# A minibinder against a RelE/ParE family toxin from Segatella copri

The starting design is an 86-residue helical minibinder that lies against a largely helical face of its target, a RelE/ParE family toxin from a type II toxin-antitoxin system of Segatella copri.

Target sequence: MEIKITWSTLAKQQLKDIGQYVADNFGERTANKSLERIVKKVNSLYVFPESGSFDKKYSTDSYTVRHLTIHPNVVYYIQFANQITIMAVAHEKQSPQTVSSMITRFIEHHTK

Starting design: SEEEKALGLIIIEILMLGNPDEDMKELIYIYYTSESFEEKVKRIKENKGKVLKVLEELLKNKENSFLDEEELKETVKIVKKIIEEN

Co-folded model of the target and the binder:
Amino acid sequence: MEIKITWSTLAKQQLKDIGQYVADNFGERTANKSLERIVKKVNSLYVFPESGSFDKKYSTDSYTVRHLTIHPNVVYYIQFANQITIMAVAHEKQSPQTVSSMITRFIEHHTK
Amino acid sequence: SEEEKALGLIIIEILMLGNPDEDMKELIYIYYTSESFEEKVKRIKENKGKVLKVLEELLKNKENSFLDEEELKETVKIVKKIIEEN
Repeated sequence: MEIKITWSTLAKQQLKDIGQYVADNFGERTANKSLERIVKKVNSLYVFPESGSFDKKYSTDSYTVRHLTIHPNVVYYIQFANQITIMAVAHEKQSPQTVSSMITRFIEHHTK
Repeated sequence: SEEEKALGLIIIEILMLGNPDEDMKELIYIYYTSESFEEKVKRIKENKGKVLKVLEELLKNKENSFLDEEELKETVKIVKKIIEEN
């Protein structure tokens, strides 16, 4: 019924890294705005939980994996029923192998 | 600035909760309807009691906190200092 969103430890660290990088290169005001854009886009999932692009490779009958793009970043999330977990916030140019490792590691660690 | 960074981080902490209370919504409203950092500071000082309550609530809520405990305490300290200045 009501959507719940949780952020993984990896995703939080990735947000911190993004904020630090943007602050170092473009200033603190720009860094705050960059983080706000990402978090606000993720918060749209409370209303439109299926709005992200479907990632068939990682999805099963039990849960779906999707991603949202907020250039230059990509947010990967997993949904089980009304529960959404933000697994990772990656750069759009990260290799498919790196992305796959982050997603599969999360799934292995958080499935019984 | 350090102060502008700290206030922005508090807003991000609130946004990541996903279910803000009325005092948190008021702080978000002030932040996004103020045109300058000086105006933001003026308005949070005018609402010092609500802002202090929000800061204390964020310190209690660990699960979705963007910052770790030490980082959050330092950020809260900076914002408290802002609202206590003349």

All structures and outcomes described here are computed predictions, untested by experiment.

Helix 1 of the binder runs across the site. Its first residues meet target Glu28, Arg29 and Asn32, its Ile12 rests on target Leu35, and its Met16 lies against target Trp7, Leu15 and Val39. From helix 2, binder Tyr31 and Tyr32 hydrogen-bond to target Glu36. A binder loop sets Phe66 against target Leu15, Lys16 and Leu35, while binder Glu71, in helix 4, forms a salt bridge with target Lys16.

All mutations are in the binder. Each design is made from, and compared with, the best design so far, called the reference.

## 1. Leu9Tyr

The predicted effect of Leu9Tyr on binding, judged against the starting design, is an improvement. The leucine, in helix 1, only grazes target Asn32, whereas the tyrosine lies against target Leu35. Binder Phe66 also gains contact with target Lys12, although binder Glu4 loses its salt bridge to target Arg29. The longer aromatic side chain probably covers hydrophobic surface that leucine cannot reach well. This design becomes the reference.

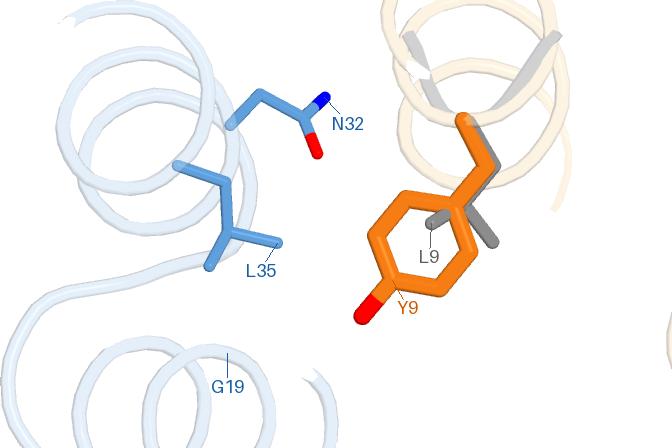
Leu9Tyr, with the old side chain in gray, the new one in orange, and target Gly19, Asn32 and Leu35 in blue. Here and below, any dashes link polar atoms that lie close in one sampled model; the description keeps to bonds found in a majority of the models.

## 2. Gly8Lys and Met16Ser

Together, Gly8Lys and Met16Ser make predicted binding far weaker. In the reference, binder Gly8 sits just beside target Asn32, and binder Met16 covers target Trp7, Leu15 and Val39. The new design cannot be placed reliably on the target, so its contacts are unknown. Either crowding by lysine or the loss of methionine's hydrophobic surface could unseat helix 1. Neither mutation is kept.

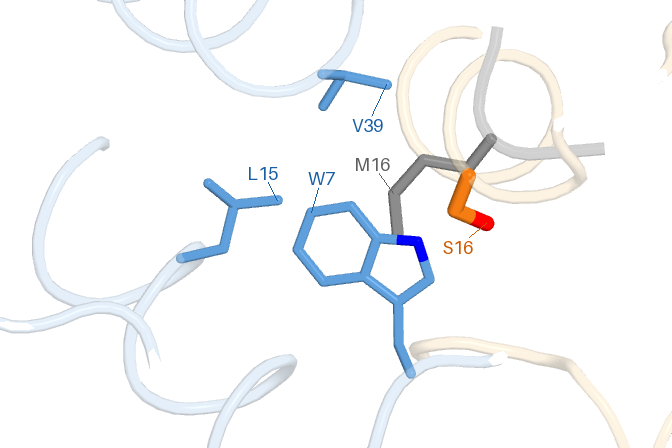
Met16Ser beside target Trp7, Leu15 and Val39.

## 3. Ile12Val and Asp68Thr

As modelled, the design with Ile12Val and Asp68Thr may well bind more tightly than the reference. In helix 1, valine keeps isoleucine's contact with target Leu35 but not with Glu36. Loop position 68 only brushes target Lys16 in either form. Binder Tyr32 gains a hydrogen bond to target Lys40, and binder Leu67 and Glu71 settle against target Lys16, while binder Asn64 and Ser65 lose their hydrogen bonds to the target. Neither mutation can be credited separately, and both enter the reference.

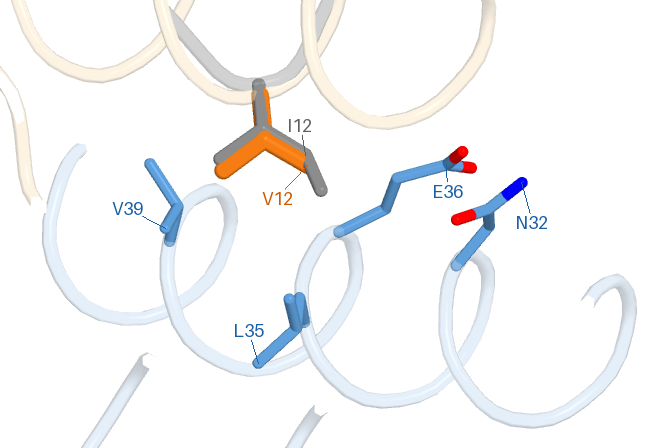
Ile12Val among target Asn32, Leu35, Glu36 and Val39.

## 4. Leu15Gln

The computed effect of Leu15Gln is a reduction in binding. This helix 1 position retains its backbone hydrogen bond with target Asn43, but glutamine no longer rests on target Lys40, and binder Tyr32 loses its hold on that lysine too. Lysine has a hydrocarbon stem beneath its charged tip, which leucine probably suits better than a polar amide does. The leucine stays.

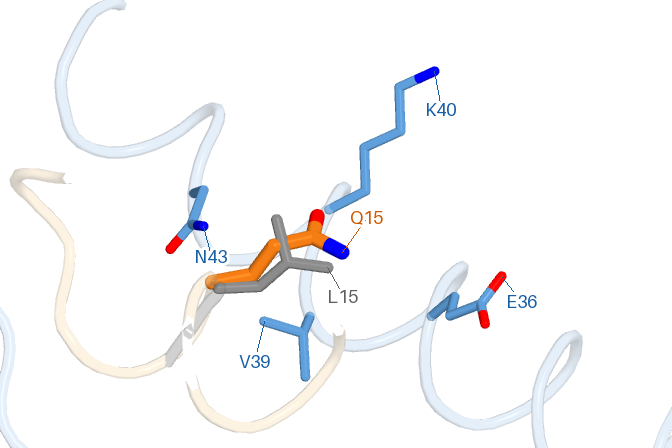
Leu15Gln near target Glu36, Val39, Lys40 and Asn43.

## 5. Phe66Trp

Phe66Trp is predicted to make binding weaker. Tryptophan in this loop meets the same target residues as phenylalanine: Lys12, Leu15, Lys16 and Leu35. However, binder Val12 parts from target Leu35, and binder Ser1 and Glu63 lose backbone hydrogen bonds with target Glu28 and Lys12, respectively. The larger ring may fit only by displacing the rest of the binder. The reference is unchanged.

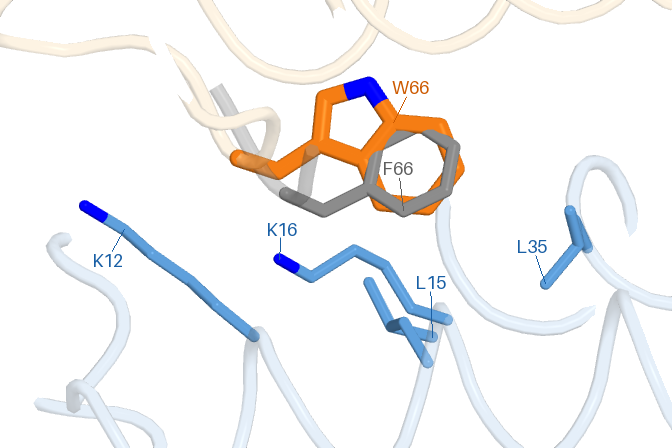
Phe66Trp with target Lys12, Leu15, Lys16 and Leu35.

## 6. Val12Leu

On the prediction, the Val12Leu design may well bind far less tightly than the reference. Leucine reaches target Val39 as well as Leu35, and binder Asn64 and Ser65 regain hydrogen bonds. Yet binder Tyr9 leaves target Leu35, binder Phe66 leaves target Lys12, and binder Tyr32 loses its hydrogen bond to target Lys40. Leucine branches farther from the backbone than valine or isoleucine, and that shape may disturb the surrounding fit. Valine is retained.

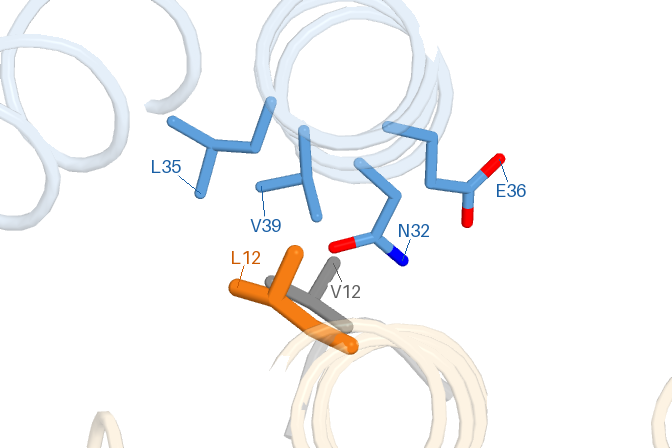
Val12Leu among target Asn32, Leu35, Glu36 and Val39.

## 7. Tyr9Leu

The predicted effect of Tyr9Leu, judged against the reference, is a large reduction in binding. The restored leucine only skims target Asn32 and Leu35, where tyrosine rests fully on the latter, and binder Tyr32 loses its hydrogen bond to target Lys40. This reversal agrees with the first design and suggests that the ring's reach still matters with valine at binder position 12. Tyrosine stays.

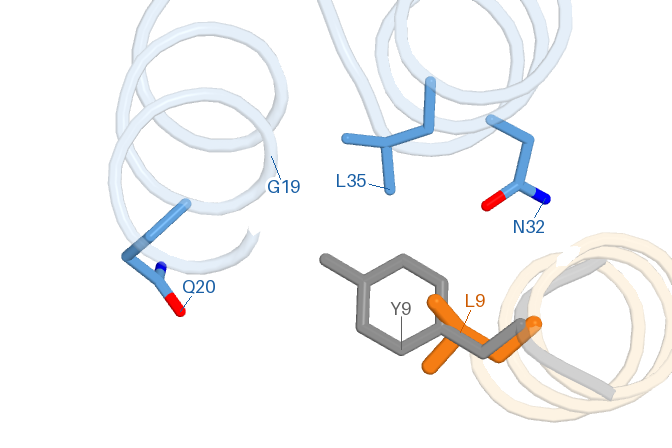
Tyr9Leu beside target Gly19, Gln20, Asn32 and Leu35.

## 8. Val12Ser

Val12Ser makes modelled binding far weaker. Serine gives up valine's close fit to target Leu35 and makes only glancing contact with it and with target Asn32, Glu36 and Val39. No other contacts change, which points to a local cause: a small polar side chain probably leaves the hydrophobic surface poorly covered. The mutation is discarded.

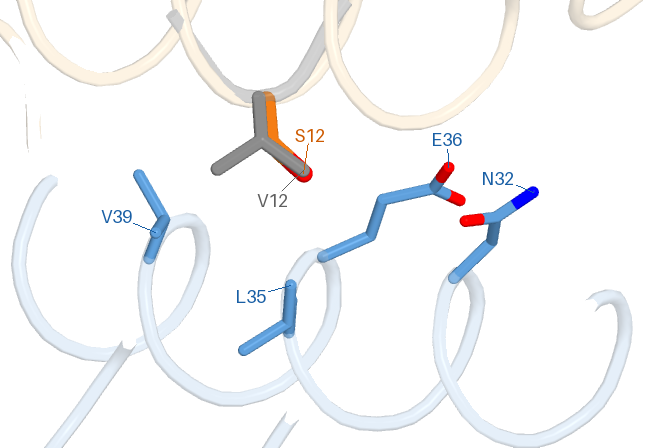
Val12Ser among target Asn32, Leu35, Glu36 and Val39.

## 9. Gly8Thr and Ser65Gln

As computed, the design with Gly8Thr and Ser65Gln may well bind far less tightly than the reference. Both positions gain contact: threonine presses on target Asn32 and hydrogen-bonds to it, and the loop glutamine makes a backbone hydrogen bond with target Lys12. Further hydrogen bonds appear elsewhere, but binder Ser1 and Glu4 lose theirs, and binder Tyr9 leaves target Leu35. Added bulk at position 8 may shift helix 1, though the two effects cannot be separated. Neither mutation is kept.

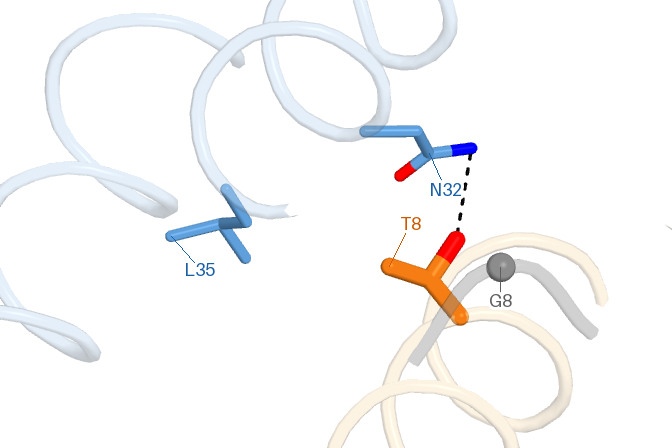
Gly8Thr next to target Asn32 and Leu35.

## 10. Tyr32Asp

The expected effect of Tyr32Asp on binding is an improvement. The helix 2 tyrosine lies against target Glu36 and Lys40 and hydrogen-bonds to both. Aspartate instead forms a salt bridge with the lysine, at the price of sitting near the like-charged glutamate. Binder Leu15 gains contact with target Glu36, while binder Tyr31 loses its hydrogen bond there. The charge pairing plausibly outweighs the repulsion and the lost contacts. This design becomes the reference.

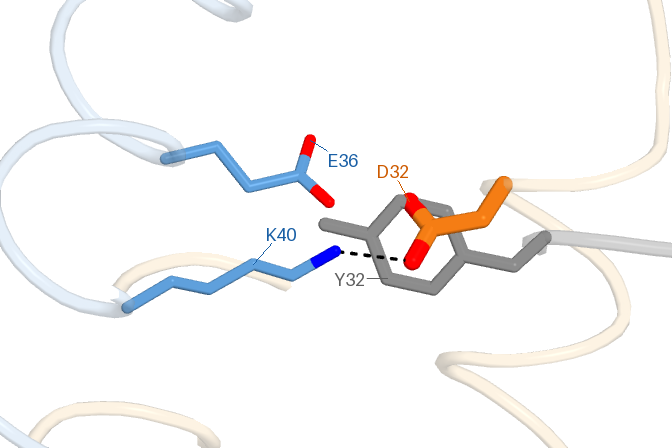
Tyr32Asp with target Glu36 and Lys40.

## 11. Leu67Ile

Leu67Ile leaves predicted binding essentially no different. Isoleucine in this loop rests on target Lys16, which leucine now only brushes, but binder Glu71 ceases to lie closely against that lysine. One contact seems to substitute for another, and the reference keeps leucine.

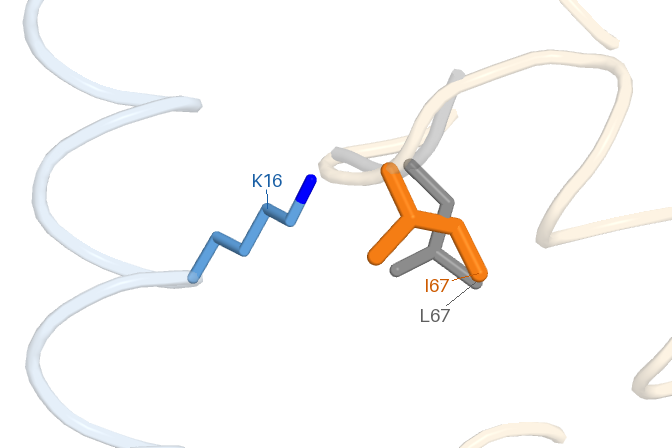
Leu67Ile beside target Lys16.

## 12. Glu63Gln

Taken alone, Glu63Gln gives a design expected to bind about as tightly as the reference. Either loop residue makes a backbone hydrogen bond with target Lys12, and nothing else changes, so the side-chain charge appears to matter little. The mutation is not carried forward.

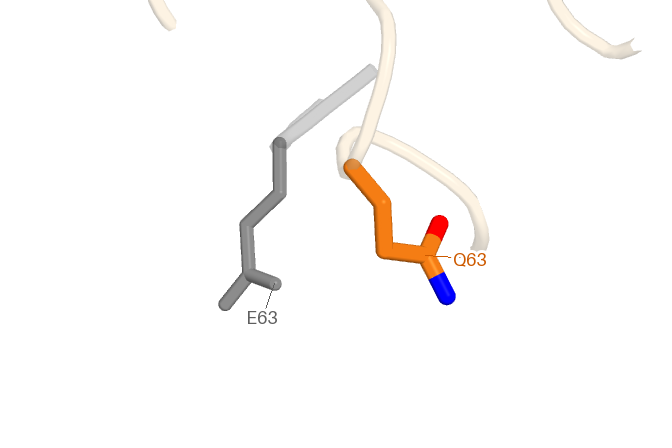
Glu63Gln, with no target residue near enough to be drawn.

## 13. Leu15Glu and Tyr31Lys

The joint effect of Leu15Glu and Tyr31Lys on predicted binding is a reduction. Glutamate keeps leucine's contacts with target Val39, Lys40 and Asn43 and adds a hydrogen bond to the asparagine, but leaves target Glu36. The new lysine, replacing a now marginal tyrosine, pairs with target Glu36 but approaches the like-charged target Lys40. Binder Asp32 loses both its salt bridge and its unfavorable neighbor. The rearranged charges may suit this patch less well, but neither mutation can be blamed alone. Both are dropped.

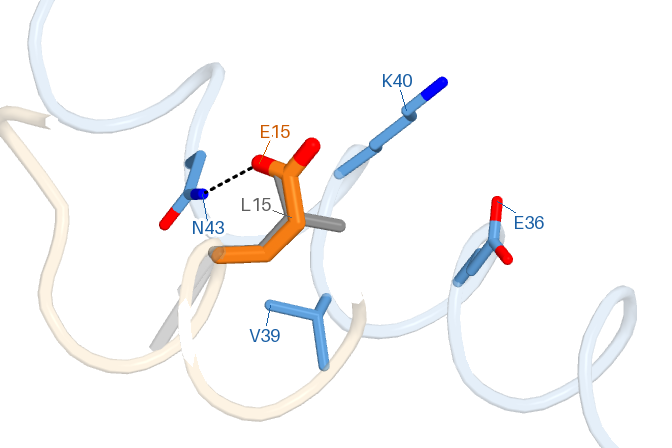
Leu15Glu near target Glu36, Val39, Lys40 and Asn43.

## 14. Met16Ile and Phe66Tyr

Met16Ile and Phe66Tyr together make computed binding far weaker. Isoleucine keeps contact with target Trp7 and Val39, and tyrosine with target Lys12 and Lys16, but both positions let go of target Leu15. Target Leu35 also loses contact with binder positions 66 and 9. Uncovering these leucines is a likely cause, although this design alone cannot apportion it between the mutations. The reference stands.

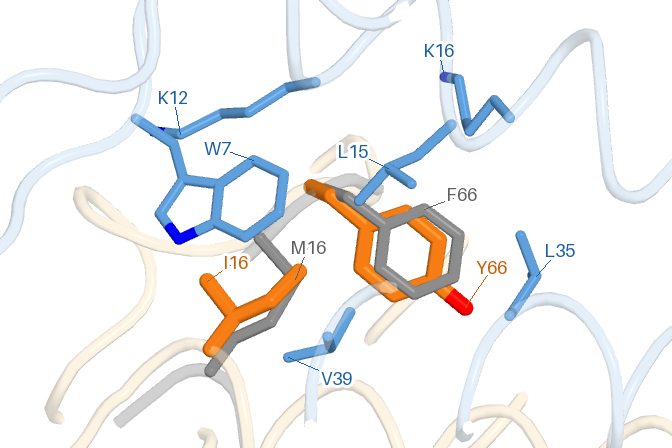
Phe66Tyr and Met16Ile with target Trp7, Lys12, Leu15, Lys16, Leu35 and Val39.

## 15. Met16Ile

Taken alone, Met16Ile gives a design that, as modelled, may well bind as tightly as the reference. Isoleucine again meets target Trp7 and Val39 without reaching target Leu15, while binder Glu4 regains its salt bridge to target Arg29. The previous loss therefore points to Phe66Tyr, by itself or in combination, perhaps because a hydroxyl sits poorly among the target's leucines. Methionine stays in the reference.

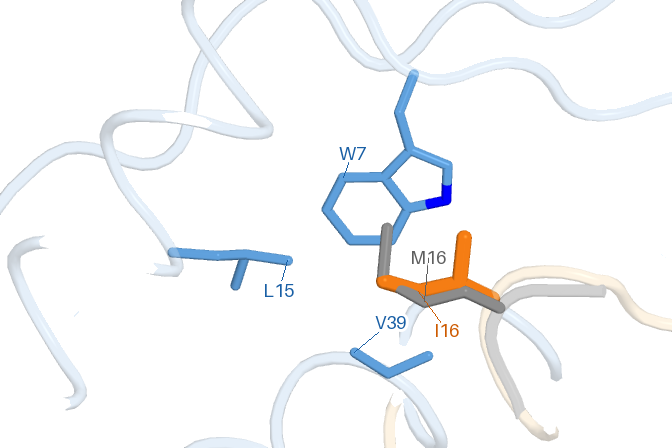
Met16Ile beside target Trp7, Leu15 and Val39.

## 16. Ser65Asn and Phe66Lys

The predicted effect of Ser65Asn with Phe66Lys is a large reduction in binding. Asparagine, like serine, hardly meets target Lys12. The new lysine still lies against target Leu15 and Lys16, adding a backbone hydrogen bond with the latter, but loses target Lys12 and Leu35. Binder Tyr9 also leaves target Leu35. Exchanging an aromatic ring for a positive charge near the target's lysines is the likelier cause, though it is not isolated. Neither mutation is kept.

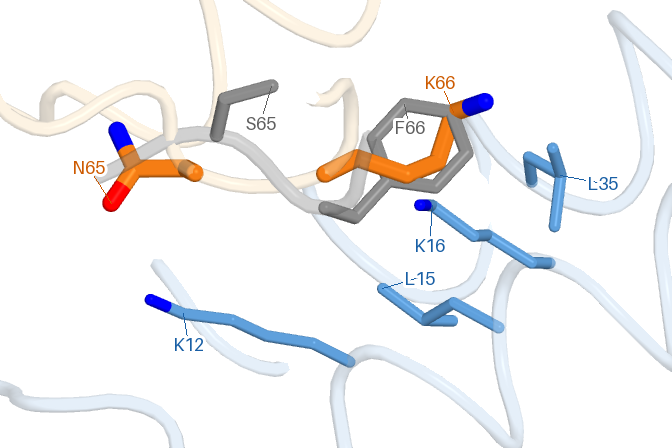
Phe66Lys and Ser65Asn with target Lys12, Leu15, Lys16 and Leu35.

## 17. Lys5Arg

Lys5Arg makes no appreciable difference to predicted binding. Both side chains, near the start of helix 1, lie against target Glu28, and arginine adds a salt bridge to it. The contacts do not explain why this brings no gain. The reference keeps lysine.

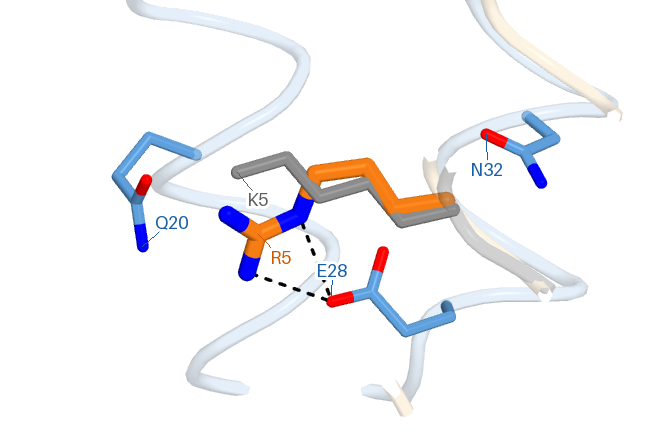
Lys5Arg near target Gln20, Glu28 and Asn32.

## 18. Gly8Tyr

By prediction, the Gly8Tyr design may well bind far less tightly than the reference. Tyrosine lies against target Asn32 and Leu35, where glycine makes almost no contact. However, binder Glu4 and Lys5 lose their close fit to target Glu28, leaving the glutamates as like-charged neighbors, and binder Glu4 loses its backbone hydrogen bond with target Asn32. The ring probably acts as a wedge under helix 1. Glycine is retained.

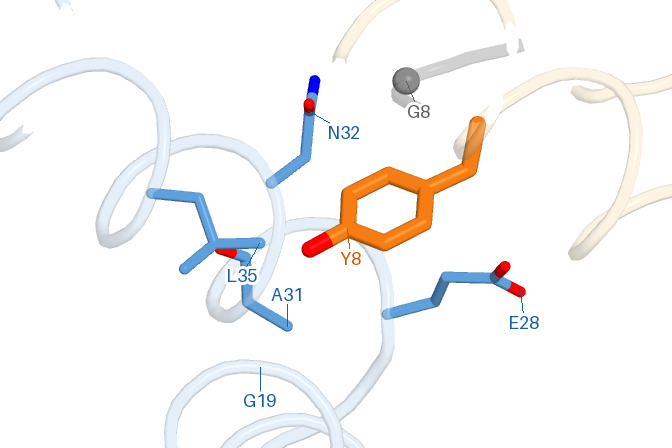
Gly8Tyr among target Gly19, Glu28, Ala31, Asn32 and Leu35.

## The final design and what the target asks of a binder

The best design overall is design 10, which carries Leu9Tyr, Ile12Val, Tyr32Asp and Asp68Thr. It is predicted to bind far better than the starting design, and its interface is modelled with confidence.

Final design: SEEEKALGYIIVEILMLGNPDEDMKELIYIYDTSESFEEKVKRIKENKGKVLKVLEELLKNKENSFLTEEELKETVKIVKKIIEEN

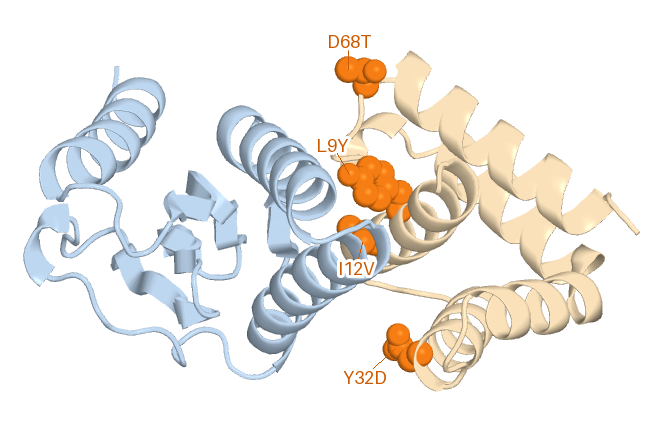
The final complex, with the target in pale blue, the binder in pale orange and the side chains that differ from the start as orange spheres.

The predictions favor a binder that covers target Trp7, Leu15, Leu35 and Val39 with closely fitted hydrophobic groups. On the binder, this means tyrosine at position 9, a compact branched residue such as valine at 12, methionine or isoleucine at 16, and phenylalanine at 66. Around this core, they favor binder Leu15 along target Lys40 and binder Asp32 paired with its charge. The salt bridge from binder Glu71 to target Lys16 is present in both the starting and final designs, but its contribution is untested. Conservative changes at binder positions 5, 63 and 67 matter little.

The predictions disfavor leucine at binder position 9, leucine or serine at 12, glutamine at 15 and tryptophan at 66. Glutamate at 15 and tyrosine or lysine at 66 are also suspect, though seen only alongside other mutations. Glycine is favored at position 8, since every design that replaces it fares far worse, with tyrosine the one replacement tested alone. Across this site, an added contact seems to be worth little if it displaces helix 1 or uncovers target Leu35.